User: An arginine stands out on a strand of the target, amid a largely hydrophobic site that extends onto nearby helices. The protein is a Halobacterial output domain-containing protein from Halorubraceae, possibly just one domain of it, and the binder is a nanobody.

Target: MSKYSVQIVRRVAEKEGVHPTELDDTLGDVVDPDALDQLMMSLERNQRDSVGALRFEFCGYTARVSAAGDIDIQ

Starting nanobody: QVQLQESGGGLVQAGGSLRLSCAASGRTISTYDMGWFRQAPGKEREFVAAINSNGKLTYDADSVKGRFAISRDNAKNTVYLQMNSLKPEDTAVYYCAAKRAGDFNLAESNIDYWGQGTQVTVSS

Modelled complex:
């Protein structure tokens, strides 16, 4: 299940005021959605406390995903 | 064989900025995940930031969140660390690190190549 990728796409579509299918960019062109979810599962499994965050650009927004799994779209 | 040489360190006032560079030679870094570590006197070396081989994904330690930005220019075979809002606790030797691209796991034990380090000193 694409837990993180679905949330990121949904939140960006919300900020753009469009349906997710109407976004100009595709998340898969920035990062493999399945690989992102697998990486986050590995970080959560091996992480007792938060030590960092992933960061990437999508649709002109900065997505940040903490090791604890918190998503921030700016 | 990849050789890494850091530059750009020095003495800077708290609140100031520095940009570190890591020039790679021997091979292109286009197939490497790259990162920065730092080691203060008497402390263990700690992870600072990482960037994947194509530059689209970064991972930053919480201690530098919002202050440091890692970037890369594969055409110049160089990795950068932009350091803003520097604090005295950022004082350390900063090391460039390279790992063959894969799972984006830059734990120290996974690093294939290390630079020699560059000193950053932040005075109050």
């Amino acid at each position: 299940m694409s837990k993180y990728s679905v949330q990121i796409v949904r939140r960006v579509a919300e900020k753009e005021g469009v349906h997710p299918t109407e976004l100009d960019d595709t998340l898969g062109d920035v990062v493999d959605p399945d690989a992102l979810d697998q990486l986050m599962m590995s970080l959560e499994r091996n992480q007792r406390d938060s030590v960092g965050a992933l960061r990437f650009e999508f649709c002109g927004y900065t997505a940040r995903v903490s090791a604890a799994g918190d998503i921030d779209i700016q | 064989q990849v050789q890494l040489q850091e530059s750009g360190g020095g003495l800077v006032q708290a609140g100031g900025s520095l940009r570190l560079s890591c020039a790679a030679s021997g091979r292109t870094i286009s197939t490497y995940d790259m990162g920065w570590f730092r080691q203060a006197p008497g402390k263990e070396r700690e992870f600072v930031a990482a960037i994947n081989s194509n530059g689209k994904l970064t991972y930053d330690a919480d201690s530098v969140k919002g202050r440091f930005a890692i970037s890369r220019d594969n055409a110049k075979n160089t990795v950068y660390l932009q350091m803003n809002s520097l604090k005295p606790e950022d004082t350390a030797v900063y090391y460039c690190a390279a790992k063959r691209a894969g799972d984006f796991n830059l734990a120290e034990s996974n690093i294939d190549y290390w630079g020699q380090g560059t000193q950053v000193t932040v005075s109050s």

How do they meet?

Expert: All structures and binding effects here are computed, not measured. With each chain numbered sequentially, binder Thr58 and Asp60 pair backbone to backbone with that arginine, Arg55, and with Ala53 on the same target strand. Binder Leu57, Tyr59 and Phe104 gather around target Leu54. Each round edits the parent, the best design so far.

User: What happens with L57Q+T58R+D103E?

Expert: This is expected to be a much weaker binder, with no reliable pose. Binder Leu57, in CDR2, had covered target Leu54 and Phe56, a greasy surface that may suit polar glutamine poorly. Thr58 had bonded to Arg55, while Asp103 in CDR3 only grazed Leu39. No single edit can be blamed.

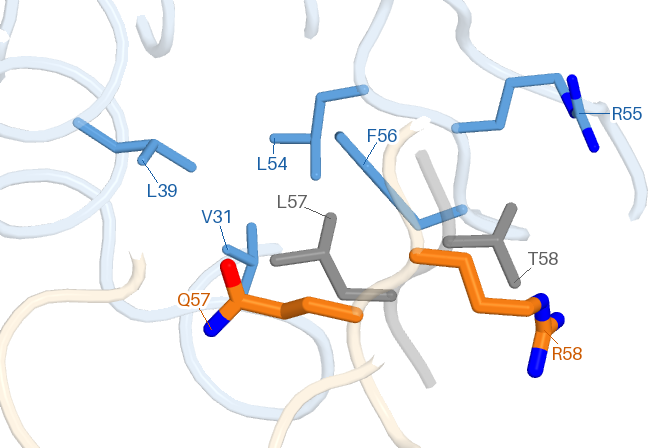
L57Q and T58R near target Leu54, Arg55 and Phe56, with old side chains gray, new ones orange and target residues blue. In every panel, a dashed line is a polar contact in that particular model; the discussion ignores those that don't recur across predictions.

User: And L57K+T58I+F104L?

Expert: The modelled interface deteriorates sharply, and no placement is trustworthy. Lysine brings charge to the Leu54 and Phe56 patch, isoleucine removes the hydroxyl beside Arg55, and leucine replaces the CDR3 ring that lay on Leu54. Any of these could contribute.

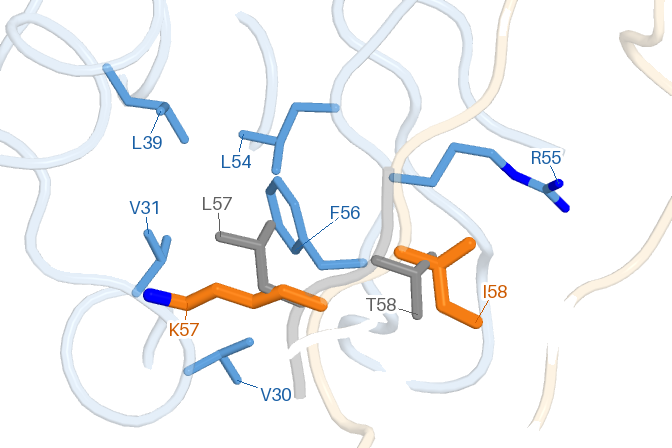
L57K and T58I near target Leu54, Arg55 and Phe56.

User: What about L57Y alone?

Expert: It is predicted to be neutral. Tyrosine keeps leucine's contacts with target Leu54 and Phe56 and reaches Val31, while binder Tyr59 gains a hydrogen bond to the Ser50 backbone. The ring fits, but the additions bring no clear benefit.

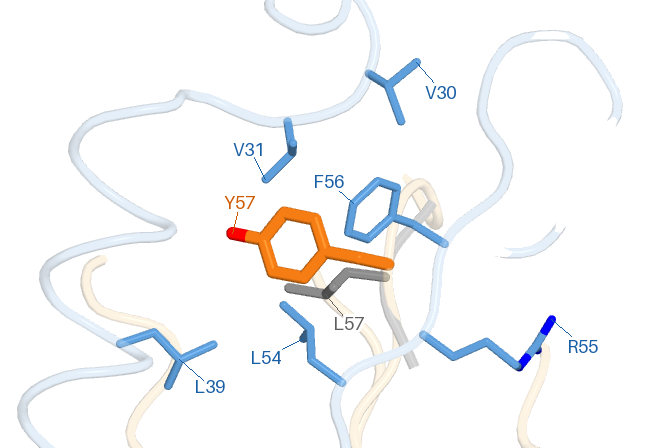
L57Y beside target Val31, Leu54 and Phe56.

User: How does T58S fare?

Expert: It comes out level in the prediction. Serine preserves threonine's bonds to the target Arg55 backbone and adds another hydrogen bond to that residue. Binder Asp62 meets Gly52, and binder Lys65 leaves the similarly charged Arg64. Threonine's methyl group seems dispensable.

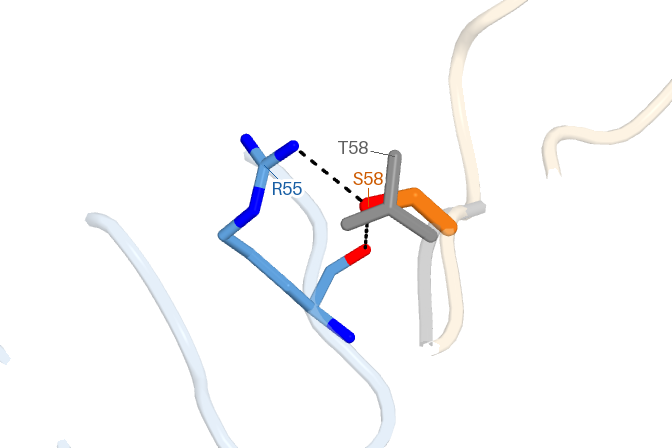
T58S beside target Arg55.

User: What does L57I do?

Expert: Predicted binding is essentially unchanged. Isoleucine rests on target Val31 and gives up Leu54 and Phe56, suggesting that this patch accepts more than one hydrophobic shape.

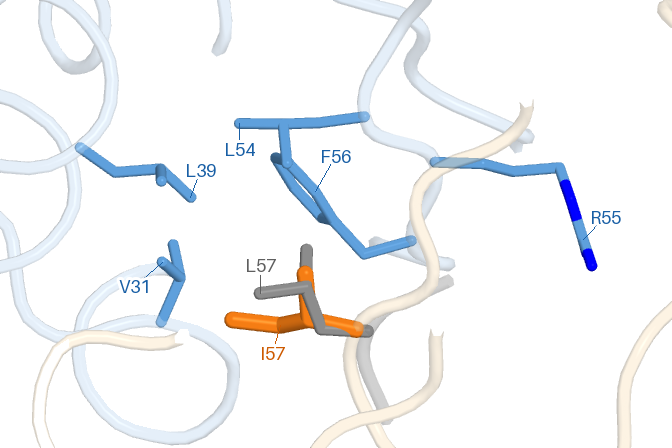
L57I near target Val31, Leu54 and Phe56.

User: And T58R+Y59F+D103T?

Expert: Together they are predicted to be neutral. Binder Arg58 keeps the backbone pairing and lies against target Arg55, though their positive charges are close. Phe59 covers Leu43, Gly52, Ala53 and Leu54 as tyrosine did, and Thr103 has no lasting contact. Since Arg58 is tolerated here, it is unlikely to explain the first round by itself.

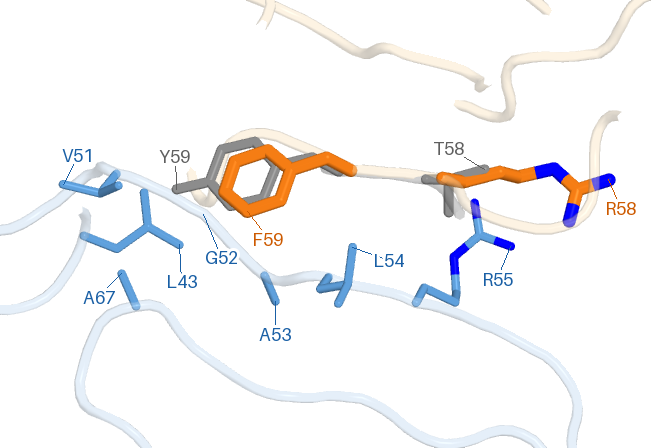
Y59F and T58R near target Leu43, Gly52, Ala53, Leu54 and Arg55.

User: What about K56R in CDR2?

Expert: The modelled interface holds steady. Like lysine, arginine hydrogen-bonds to the backbone of target Asp29 and leans on Val30. Both offer a long, flexible chain with a positive tip.

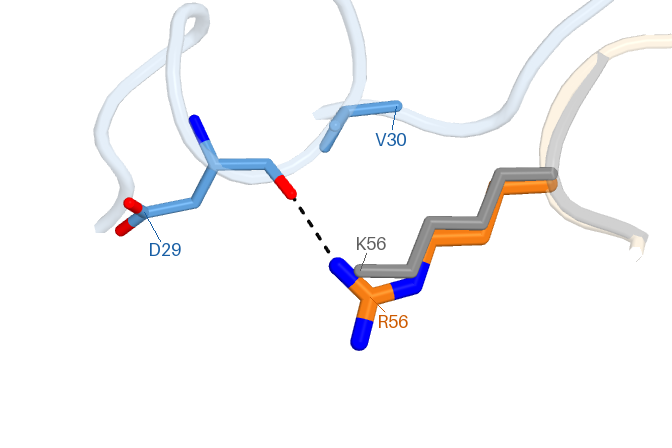
K56R beside target Asp29 and Val30.

User: How does L57F compare?

Expert: It ties with the parent in the prediction. The ring adds target Val31 and Leu39 to Leu54 and Phe56, and binder Phe47 meets Ser50. However, binder Lys56 loses Asp29 and Val30, so gains and losses may cancel.

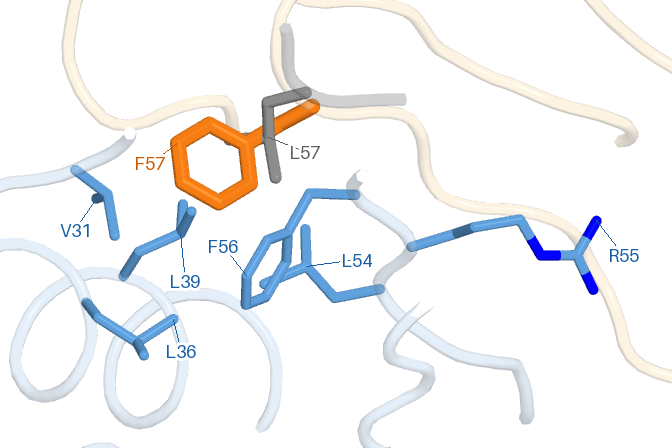
L57F among target Val31, Leu39, Leu54 and Phe56.

User: And L57W?

Expert: Tryptophan is predicted to weaken binding, and the complex has no dependable pose. Its double ring may be too bulky for the space by target Leu54 and Phe56, where leucine and single rings fit. The starting design is still the parent.

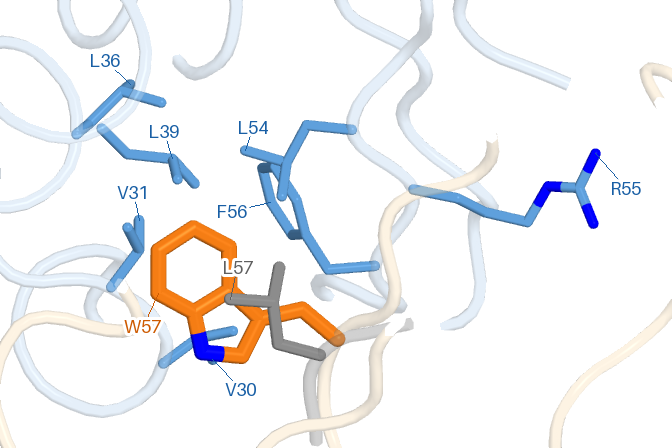
L57W near target Val31, Leu39, Leu54 and Phe56.

User: What comes of T58Q?

Expert: It is expected to be a stronger binder and becomes the parent. Glutamine keeps the backbone pairing with target Arg55. In place of threonine's extra bond to that backbone, it hydrogen-bonds to the arginine and lies along it. Serine offered bonding without packing, and arginine packing with a like charge, so combining reach with an uncharged polar tip may be what helps.

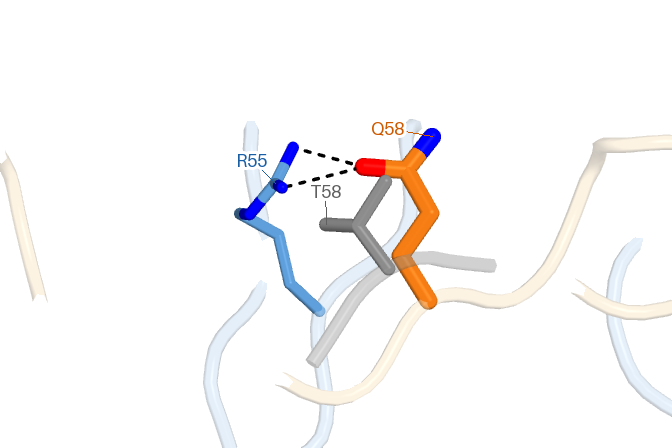
T58Q beside target Arg55.

User: What about L106V in CDR3?

Expert: It comes out behind in the prediction. Neither leucine nor valine touches the target consistently, so contacts do not explain this. Leucine might support the loop's shape.

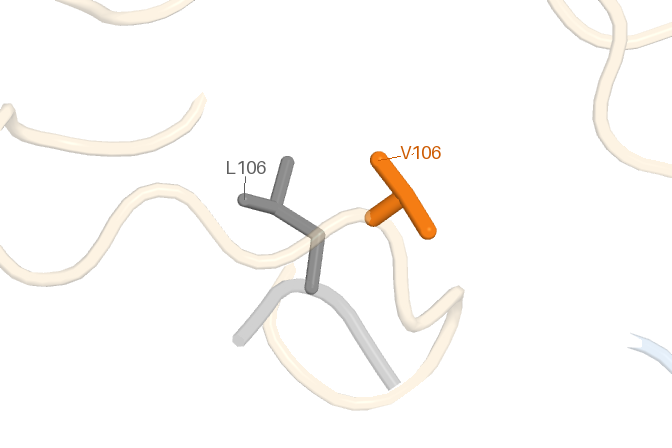
L106V, with no target residue close enough to be drawn.

User: And K56W?

Expert: The edit is predicted to be deleterious, leaving the pose uncertain. A rigid, uncharged ring probably cannot reach the target Asp29 backbone while resting on Val30, as lysine and arginine do.

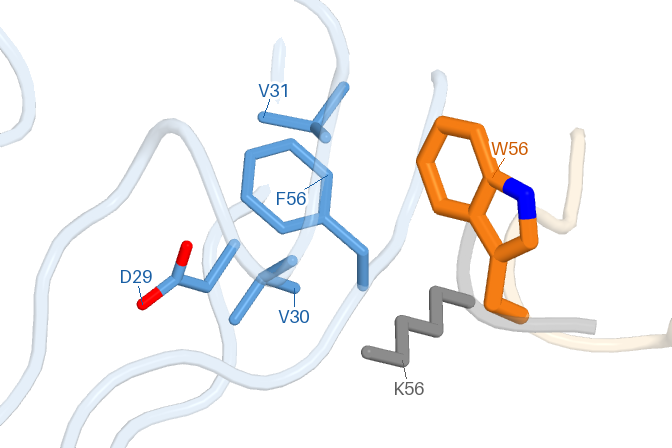
K56W near target Asp29 and Val30.

User: What does F104H do?

Expert: The modelled interface deteriorates greatly, with no credible pose. Binder Phe104 had rested on target Leu54. Histidine is smaller and more polar, so hydrophobic character probably matters here beyond simply having a ring.

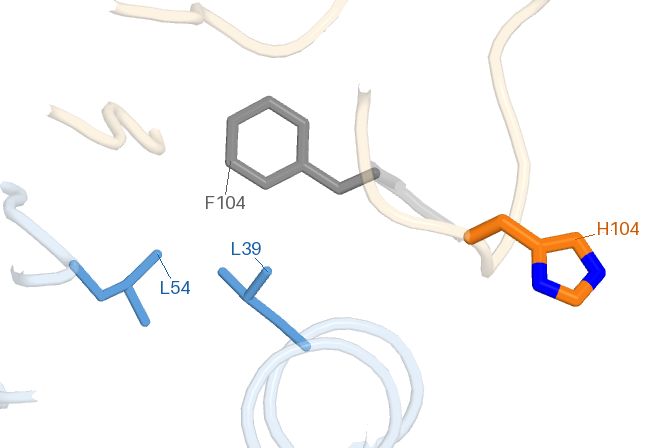
F104H laid onto the parent's pose, near target Leu39 and Leu54.

User: How about K56D+Q58T+Y59P?

Expert: The set falls far behind in the prediction and finds no convincing placement. Aspartate puts negative charge near target Asp29, and threonine undoes the glutamine's packing against Arg55. Proline removes a tyrosine that in this parent covers Leu43 and Leu54 and bonds to the Ser50 and Gly52 backbones. It could also distort the paired strand, but these effects cannot be separated.

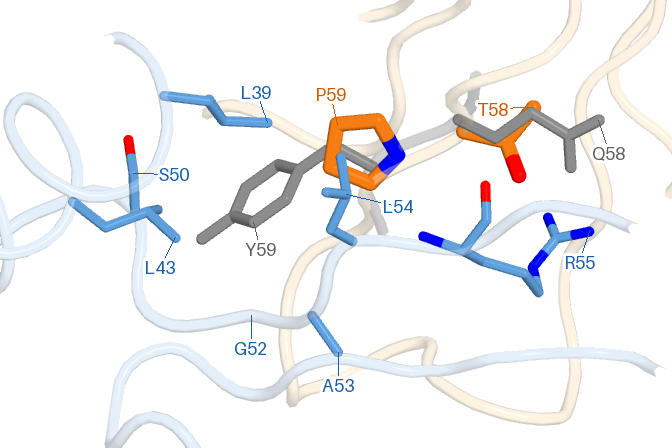
Y59P and Q58T laid onto the parent's pose, near target Leu43, Leu54 and Arg55.

User: And L57E?

Expert: It is predicted to weaken binding severely, and no reliable pose emerges. The parent's leucine sits on target Val31, Leu54 and Phe56, none of which can compensate a buried charge. This strengthens the suspicion that glutamine and lysine here hurt the first two rounds.

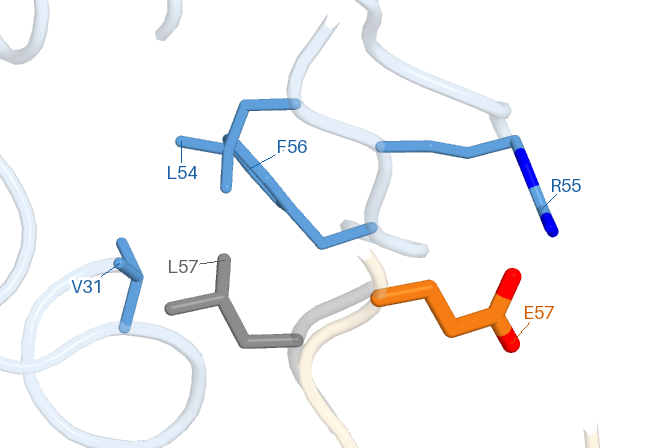
L57E laid onto the parent's pose, near target Val31, Leu54 and Phe56.

User: What happens with Y59I?

Expert: The modelled interface improves, making this the parent. Isoleucine keeps target Leu43 and Leu54 but drops tyrosine's packing on Gly52 and Ala53 and its backbone hydrogen bonds. Binder Phe104 also leaves Leu54. Those losses do not explain a gain, though a compact, branched side chain may fit the leucines better and suit the strand.

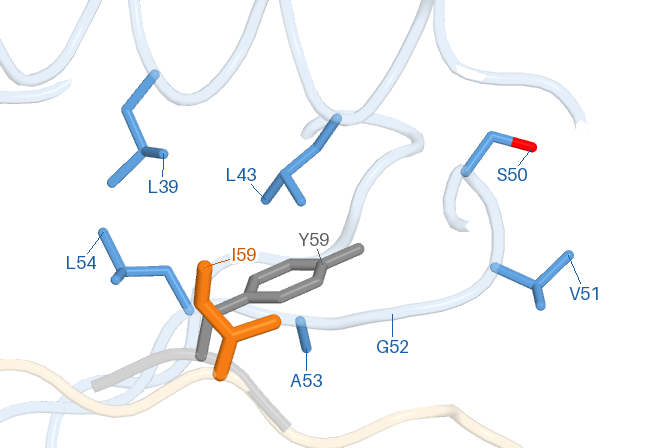
Y59I near target Leu43, Gly52, Ala53 and Leu54.

User: What about R100E+N105V+A107V in CDR3?

Expert: The combination is predicted to be beneficial and is carried forward. Binder Asn105 and Ala107 had only brushed target Ser42 and Asp49. Now Val105 rests on Ser42 and Asn46, Val107 on Asn46 and Asp49, and Ile59 meets Gly52. Position 100 has no stable contact before or after. Closer packing along the helix is a plausible cause, but no edit is tested alone.

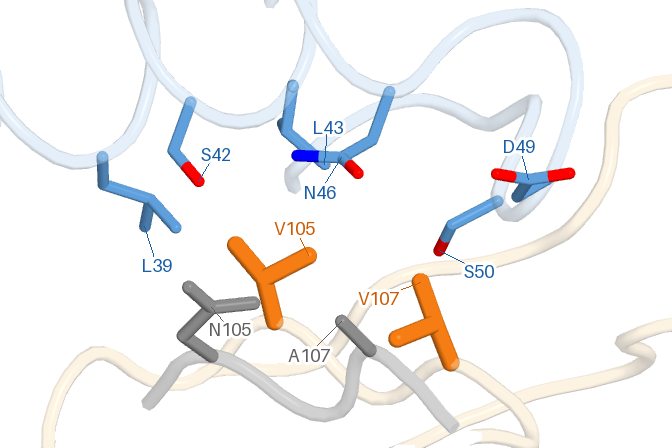
N105V and A107V along target Ser42, Asn46 and Asp49.

User: And D103Q?

Expert: This is expected to be a weaker binder. Aspartate skimmed target Leu39 and Ser42, and glutamine skims Gln38 and Ser42. Meanwhile binder Val105 loses Ser42 and Asn46, and Ile59 loses Gly52, suggesting that the edit shifts how CDR3 sits.

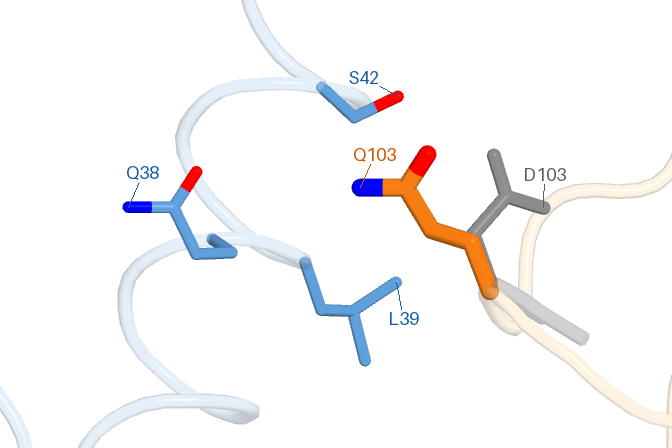
D103Q near target Gln38, Leu39 and Ser42.

User: What does L57F do on this parent?

Expert: It comes out far behind in the prediction. The ring adds target Leu39 to Val31, Leu54 and Phe56, but binder Lys56 loses its bond to Asp29, Ile59 loses Gly52 and Val107 loses Asn46. Binder Lys65 also nears the positive Arg64. The edit was neutral earlier, so the remodelled interface may have less room to adjust.

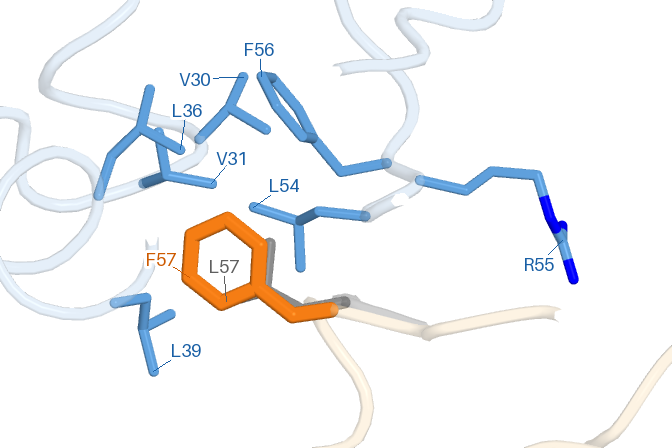
L57F among target Val31, Leu39, Leu54 and Phe56.

User: Which design is best overall?

Expert: The one carrying T58Q+Y59I+R100E+N105V+A107V. It is expected to be a much stronger binder than the start, although its modelled interface is only moderately certain.

Final nanobody: QVQLQESGGGLVQAGGSLRLSCAASGRTISTYDMGWFRQAPGKEREFVAAINSNGKLQIDADSVKGRFAISRDNAKNTVYLQMNSLKPEDTAVYYCAAKEAGDFVLVESNIDYWGQGTQVTVSS

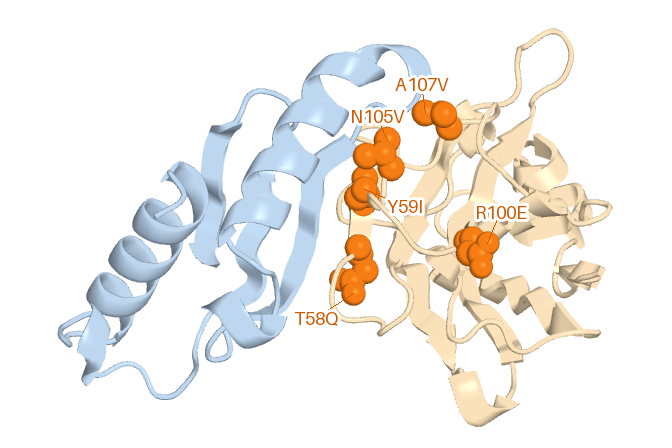
The final complex, with the target pale blue, the binder pale orange and side chains that differ from the start as orange spheres.

User: So what does this target want from a binder?

Expert: The predictions favor backbone pairing from binder positions 58 and 60 to target Arg55 and Ala53. Glutamine suits 58, and in the final model Asp60 also forms a salt bridge with Arg55. Beside that strand they favor moderate hydrophobic side chains: leucine at 57 on Val31, Leu54 and Phe56, isoleucine at 59 on Leu43 and Leu54, and phenylalanine at 104, which ends up on Leu39. Position 56 suits lysine or arginine reaching Asp29. Valines at 105 and 107 line the helix, though their support comes only jointly with Glu100.

The predictions argue against charge at 57, tryptophan at 56 or 57, histidine at 104, and phenylalanine at 57 in the final setting. They also favor keeping Asp103 and Leu106, despite how little either touches the target.